Variants of a minibinder against biphenyl-2,3-diol 1,2-dioxygenase

The target was the VOC domain of biphenyl-2,3-diol 1,2-dioxygenase from Paraburkholderia xenovorans.

Target sequence: SLGYMGFAVSDVAAWRSFLTQKLGLMEAGTTDNGDLFRIDSRAWRIAVQQGEVDDLAFAGYEVADAAGLAQMADKLKQAGIAVTTGDASLARRRGVTGLITFADPFGLPLEIYYG

Starting binder sequence: SRRRRQIRRFRSIVRLVRALGDNPAVQAFLDDFEDFLDDLESGEVSDAEALRRLARKNPEEAPYLEAKADAPPFNRRMGGAVVLMIVAVRHQ

The predicted pose of the binder on its target:
């Protein structure tokens, strides 16, 4: 399922206010992954990072386990899409056990993860 | 333009969720979300009206979508994407 999204925005305070006051999300702290927000029992679903241009920065799709991740990586490679295994630093920042990254034609970093 | 790039990035999320997802309620919302993106891209309606159309099609999400009428234009477009996340979480 669609598991998380990250935004890079010029006005982090305005986004914090929007997400909490207009959408009712709970703040989940600030880490090196950004200002984090919860929708449900998961530690975070939305990350807001300081940037110069307001845009979607990344999105992550959850699979069940390492075997599922490997199957998705193979499917993407067979489709001609370059896939990178996310390193331990990225996995820690996202709070996940393992992930792969790839990009769509317009350069949006897309992620598939488990854990 | 920045606006067009944002719309294309949202379409990338739609393709990902359609390719990997199997939840019918999420897939149905994606149909409405693509209509929303089409409205944004056409330039024939305002971002606020595009959001109101999405809200009318999705009553459970309407409070989140309609509360954005006062938001800056960027927040209106990205707000639709945040609601997609909320719908995905609700139906997992």
């Amino acid at each position: 399922s669609l598991g998380y999204m990250g935004f890079a925005v010029s006005d982090v305070a305005a986004w914090r206010s929007f997400l909490t006051q207009k959408l009712g999300l709970m703040e989940a702290g600030t880490t090196d992954n950004g200002d984090l927000f919860r929708i449900d029992s998961r530690a975070w679903r939305i990350a807001v990072q300081q940037g110069e241009v307001d845009d979607l920065a990344f999105a992550g799709y959850e699979v069940a386990d390492a075997a599922g991740l490997a199957q998705m990586a193979d499917k993407l490679k067979q489709a001609g899409i370059a896939v990178t295994t996310g390193d331990a630093s990225l996995a820690r920042r996202r709070g996940v056990t393992g992930l792969i990254t790839f990009a769509d034609p317009f350069g949006l970093p897309l992620e598939i993860y488990y854990g | 333009s920045r606006r067009r790039r944002q719309i294309r990035r949202f379409r990338s999320i739609v393709r990902l969720v359609r390719a990997l997802g199997d939840n019918p309620a999420v897939q149905a919302f994606l149909d409405d979300f693509e209509d929303f993106l089409d409205d944004l891209e056409s330039g024939e309606v305002s971002d606020a009206e595009a959001l109101r159309r999405l809200a009318r099609k999705n009553p459970e999400e309407a409070p989140y979508l309609e509360a954005k009428a006062d938001a800056p234009p960027f927040n209106r477009r990205m707000g639709g994407a945040v609601v997609l996340m909320i719908v995905a979480v609700r139906h997992q």

All structures and changes in binding were computed, and none was checked by experiment.

The first mutant changed K to F at position 68, in binder helix 4. The predicted consequence was much stronger binding than the starting design. The lysine had touched target F18, while the phenylalanine reached both F18 and L23. Taking a positive charge off this hydrophobic patch may have helped, as may the added contact. This mutant became the baseline.

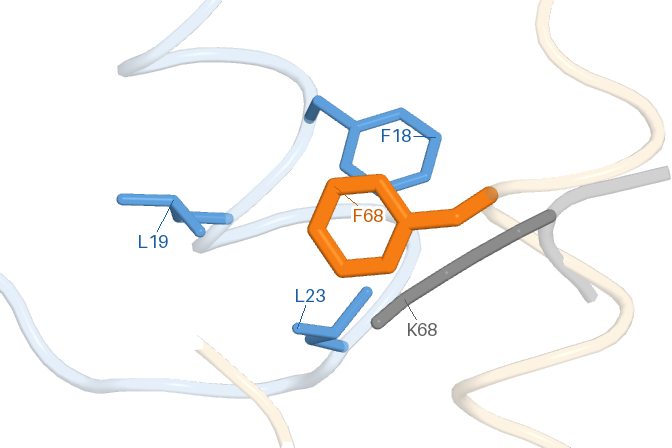
K to F at position 68 beside target F18, L19 and L23, with the old side chain gray, the new one orange and target residues blue. Only one of the repeated predictions is pictured each time, with dashes for its possible hydrogen bonds; some don't hold up in repeat predictions, and the text doesn't count them.

When S to R at position 12 (helix 1) and Y to I at position 64 (helix 4) went into the binder, predicted affinity held about level. The arginine replaced a hydrogen bond to target D104 with a salt bridge, and the isoleucine lay against target L23 as the tyrosine had. Both positions apparently retained their roles, and neither edit was kept.

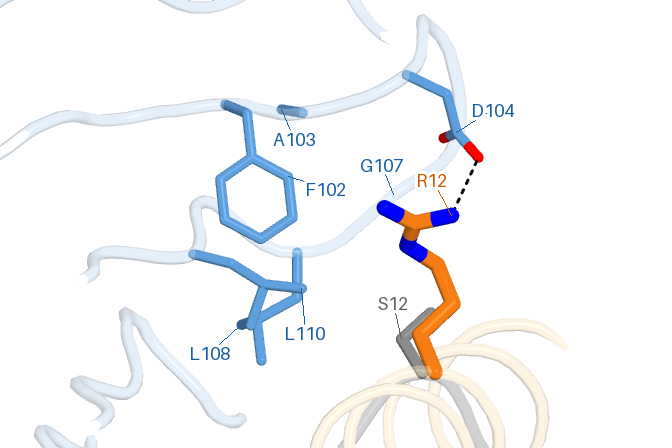
S to R at position 12, with target F102, D104 and L108.

L to V at position 16, in binder helix 1, left modelled binding essentially as it was. The side chain gave up target Y61 for F102, which looked like an even trade of aromatic partners. The baseline stayed.

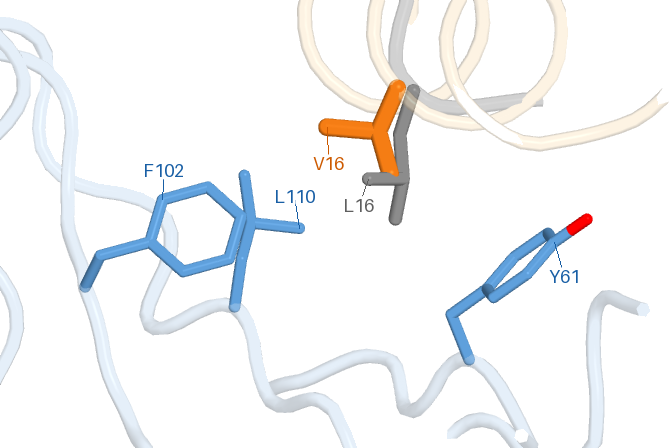
L to V at position 16, with target Y61, F102 and L110.

The consequence of V to I at position 82, in binder helix 5, was little change in predicted binding. Valine had touched target F7, and isoleucine added W15, L19 and I46, while binder A81 lost target M5. The wider hydrophobic contact brought no clear benefit, and valine was retained.

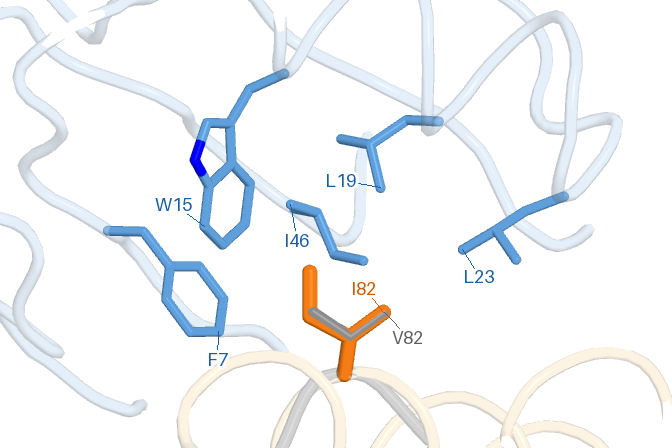
V to I at position 82, with target F7, W15, L19 and I46.

With G to D at position 21 (a loop) and V to A at position 89 (helix 5) in the binder, computed affinity held. Position 21 kept its hydrogen bond to target Y61, presumably because that bond used the backbone. The smaller alanine still met target I39 but no longer reached D40 or R45. Both edits were set aside.

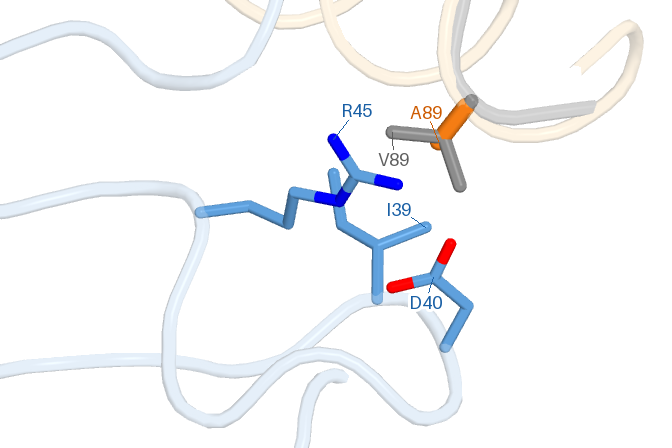
V to A at position 89, with target I39, D40 and R45.

F to Q at position 10 (helix 1), together with F to E at position 74 (helix 5), slightly strengthened predicted binding. Position 10 stayed against target L56. Position 74 gave up target W15 and F18 and only grazed D54. Elsewhere, binder R9 gained contact with target L56, and binder M85 with target R45. These contacts did not readily explain the gain, and neither edit could be credited alone. The pair entered the baseline.

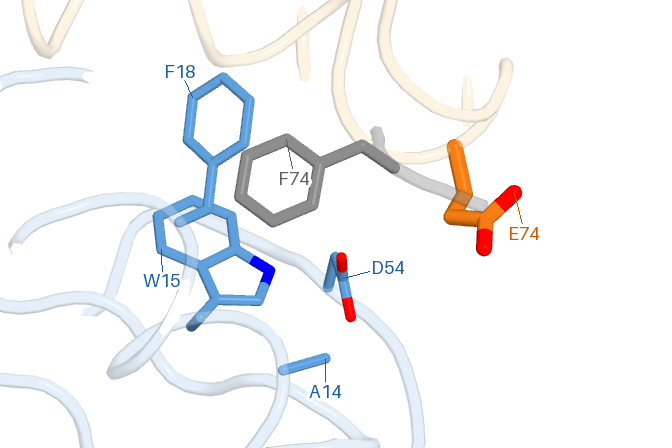
F to E at position 74, with target A14, W15, F18 and D54.

The predicted consequence of V to D at position 89 was roughly preserved binding. Aspartate kept the valine's contacts with target I39, D40 and R45, and added a salt bridge to R45 and hydrogen bonds to S41 and the backbone of D40. It also sat close to the negative charge of target D40, which may have offset those gains. The edit was not carried forward.

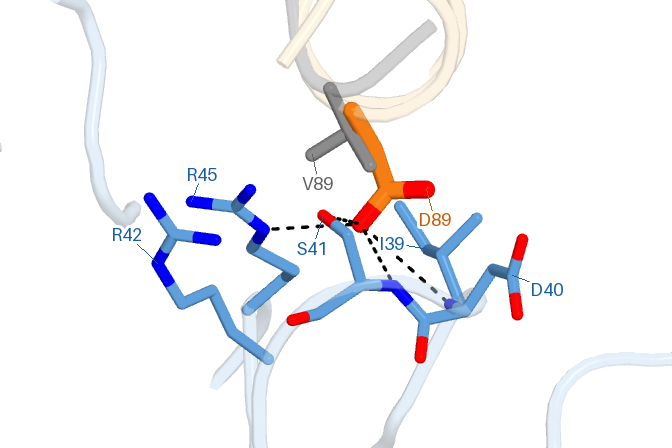
V to D at position 89, with target I39, D40, S41 and R45.

When the binder took R to A at position 9 (helix 1) and M to I at position 85 (helix 5), expected affinity barely moved. Alanine still touched target L56 but lost the arginine's hydrogen bond to that backbone, its salt bridge to D55 and its contact with L108. Isoleucine, like methionine, covered target L2 through M5 and I39, exchanging R45 for I46. The contacts did not explain why the losses cost so little. The baseline was unchanged.

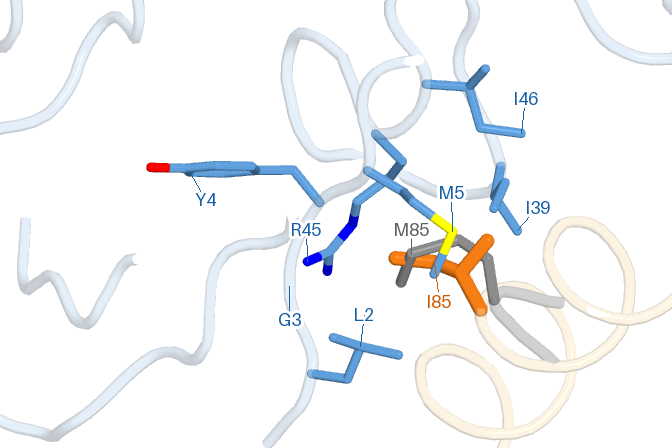
M to I at position 85, with target L2 through M5, I39, R45 and I46.

I to V at position 13, in binder helix 1, left predicted binding about the same. Isoleucine had nestled among target L2, M5, L56, A59 and L108, whereas valine reached only L2. Filling this site completely seemed unnecessary, though the baseline kept isoleucine.

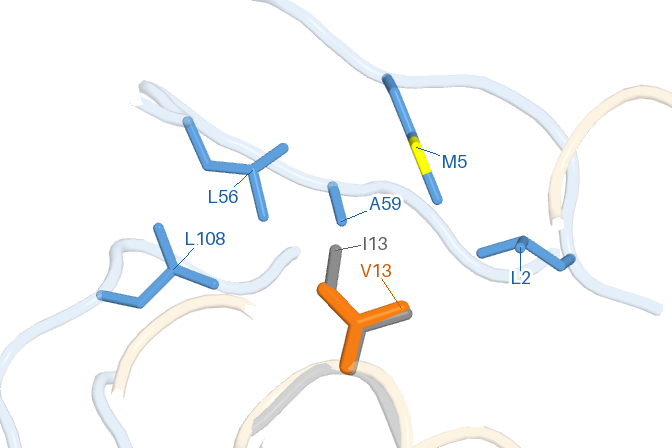
I to V at position 13, with target L2, M5, L56, A59 and L108.

For M to Q at position 78, in binder helix 5, the modelled result was similar binding. Glutamine stayed against target F7, W15 and D55, lost L56 and formed a hydrogen bond to the backbone of D54. The polar gain may have balanced the hydrophobic loss. Methionine remained.

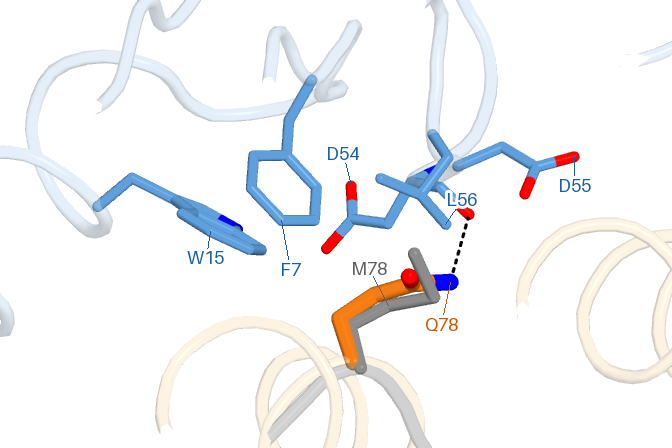
M to Q at position 78, with target F7, W15, D54, D55 and L56.

When N to I at position 75 went into binder helix 5, predicted affinity rose. Asparagine had made a hydrogen bond to target W15, while isoleucine rested against A14, W15 and F18. Binder V82 also gained target W15. This largely aromatic helix face probably favored nonpolar cover over an isolated hydrogen bond. The mutant became the baseline.

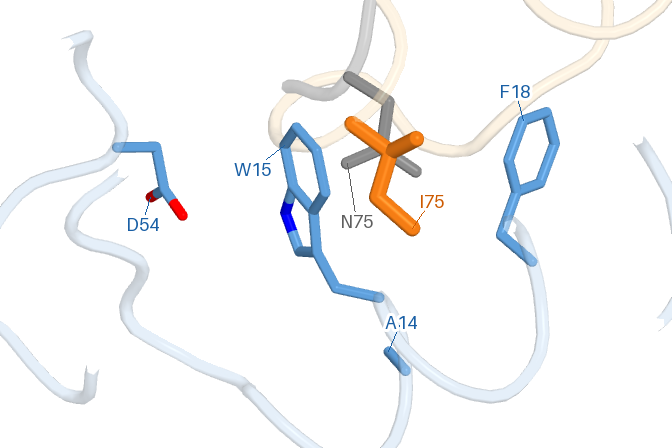
N to I at position 75, with target A14, W15, F18 and D54.

A to F at position 88, in binder helix 5, left computed binding near the baseline. The ring touched only target L2, as alanine had, so its bulk found no new partner. Among other shifts, binder Q92 gained a hydrogen bond to the backbone of target L2, and binder G21 lost its bond to target Y61. The edit was dropped.

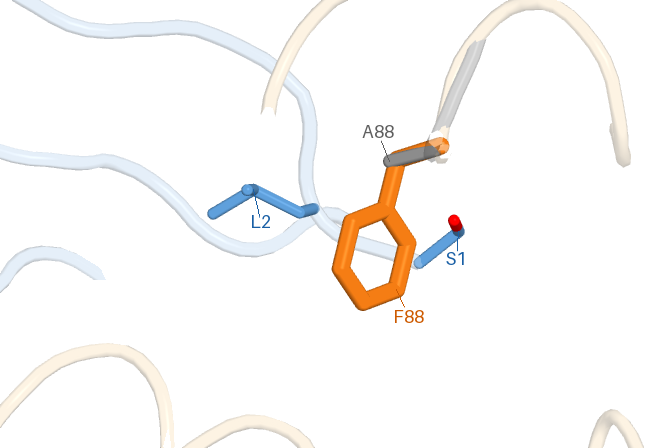
A to F at position 88, with target S1 and L2.

The consequence of pairing M to Q at position 78 with M to L at position 85 was about the same predicted binding. Glutamine kept target F7, W15 and D55, adding a hydrogen bond to D55. Leucine kept the methionine's partners and added target R45 and I46, while binder I13 lost target M5 and L56. Gains and losses may have cancelled, and neither edit was adopted.

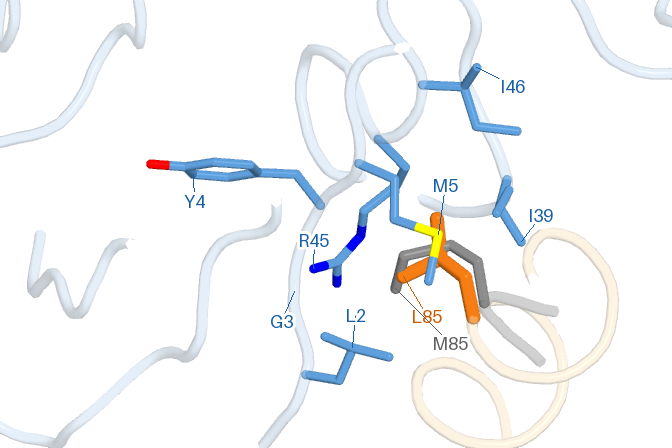
M to L at position 85, with target L2 through M5, I39, R45 and I46.

With R to H at position 5 (helix 1) and F to D at position 68 in the binder, predicted affinity held. Histidine made a hydrogen bond to target D55 in place of a salt bridge, and binder R9 picked up a salt bridge there. Aspartate touched target F18 but lost L23. This suggested that the earlier gain at position 68 owed more to removing lysine than to adding a ring, or that binder I75 now covered target F18 well enough. The paired edits left this unresolved, and the baseline stood.

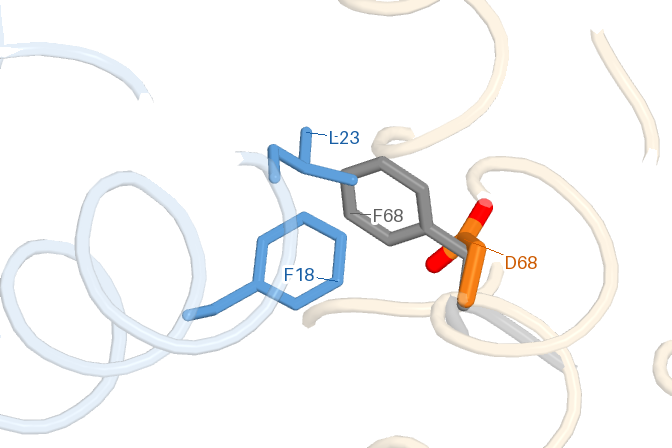
F to D at position 68, with target F18 and L23.

The best design overall carried F to Q at position 10, K to F at position 68, F to E at position 74 and N to I at position 75. It was predicted to bind far better than the start, with a confidently modelled interface.

Final binder sequence: SRRRRQIRRQRSIVRLVRALGDNPAVQAFLDDFEDFLDDLESGEVSDAEALRRLARKNPEEAPYLEAFADAPPEIRRMGGAVVLMIVAVRHQ

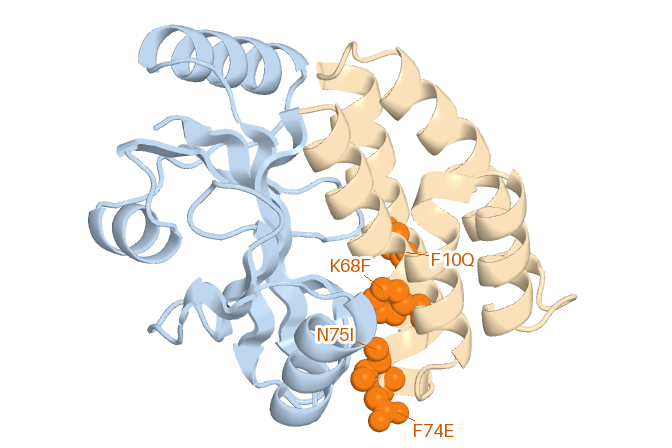
The final complex, with the target pale blue, the binder pale orange and side chains that differ from the start as orange spheres.

The predictions favored hydrophobic cover for the target helix face formed by A14, W15, F18 and L23. That meant isoleucine over asparagine at binder position 75 and, above all, avoiding lysine at 68, where phenylalanine served well and aspartate was tolerated in one later pairing. Binder Q10 and E74 were slightly favored as a pair over two phenylalanines.

The rest of the modelled interface rested on nonpolar binder residues 13, 78, 82 and 85 against the target strands, with polar residues 5, 6, 12 and 15 meeting target D54, D55 and D104. Similar-sized replacements were tolerated at those nonpolar positions, including glutamine at 78. The predictions gave no clear reward for extra bulk at binder positions 82 or 88, or for an acid at 89 beside target D40.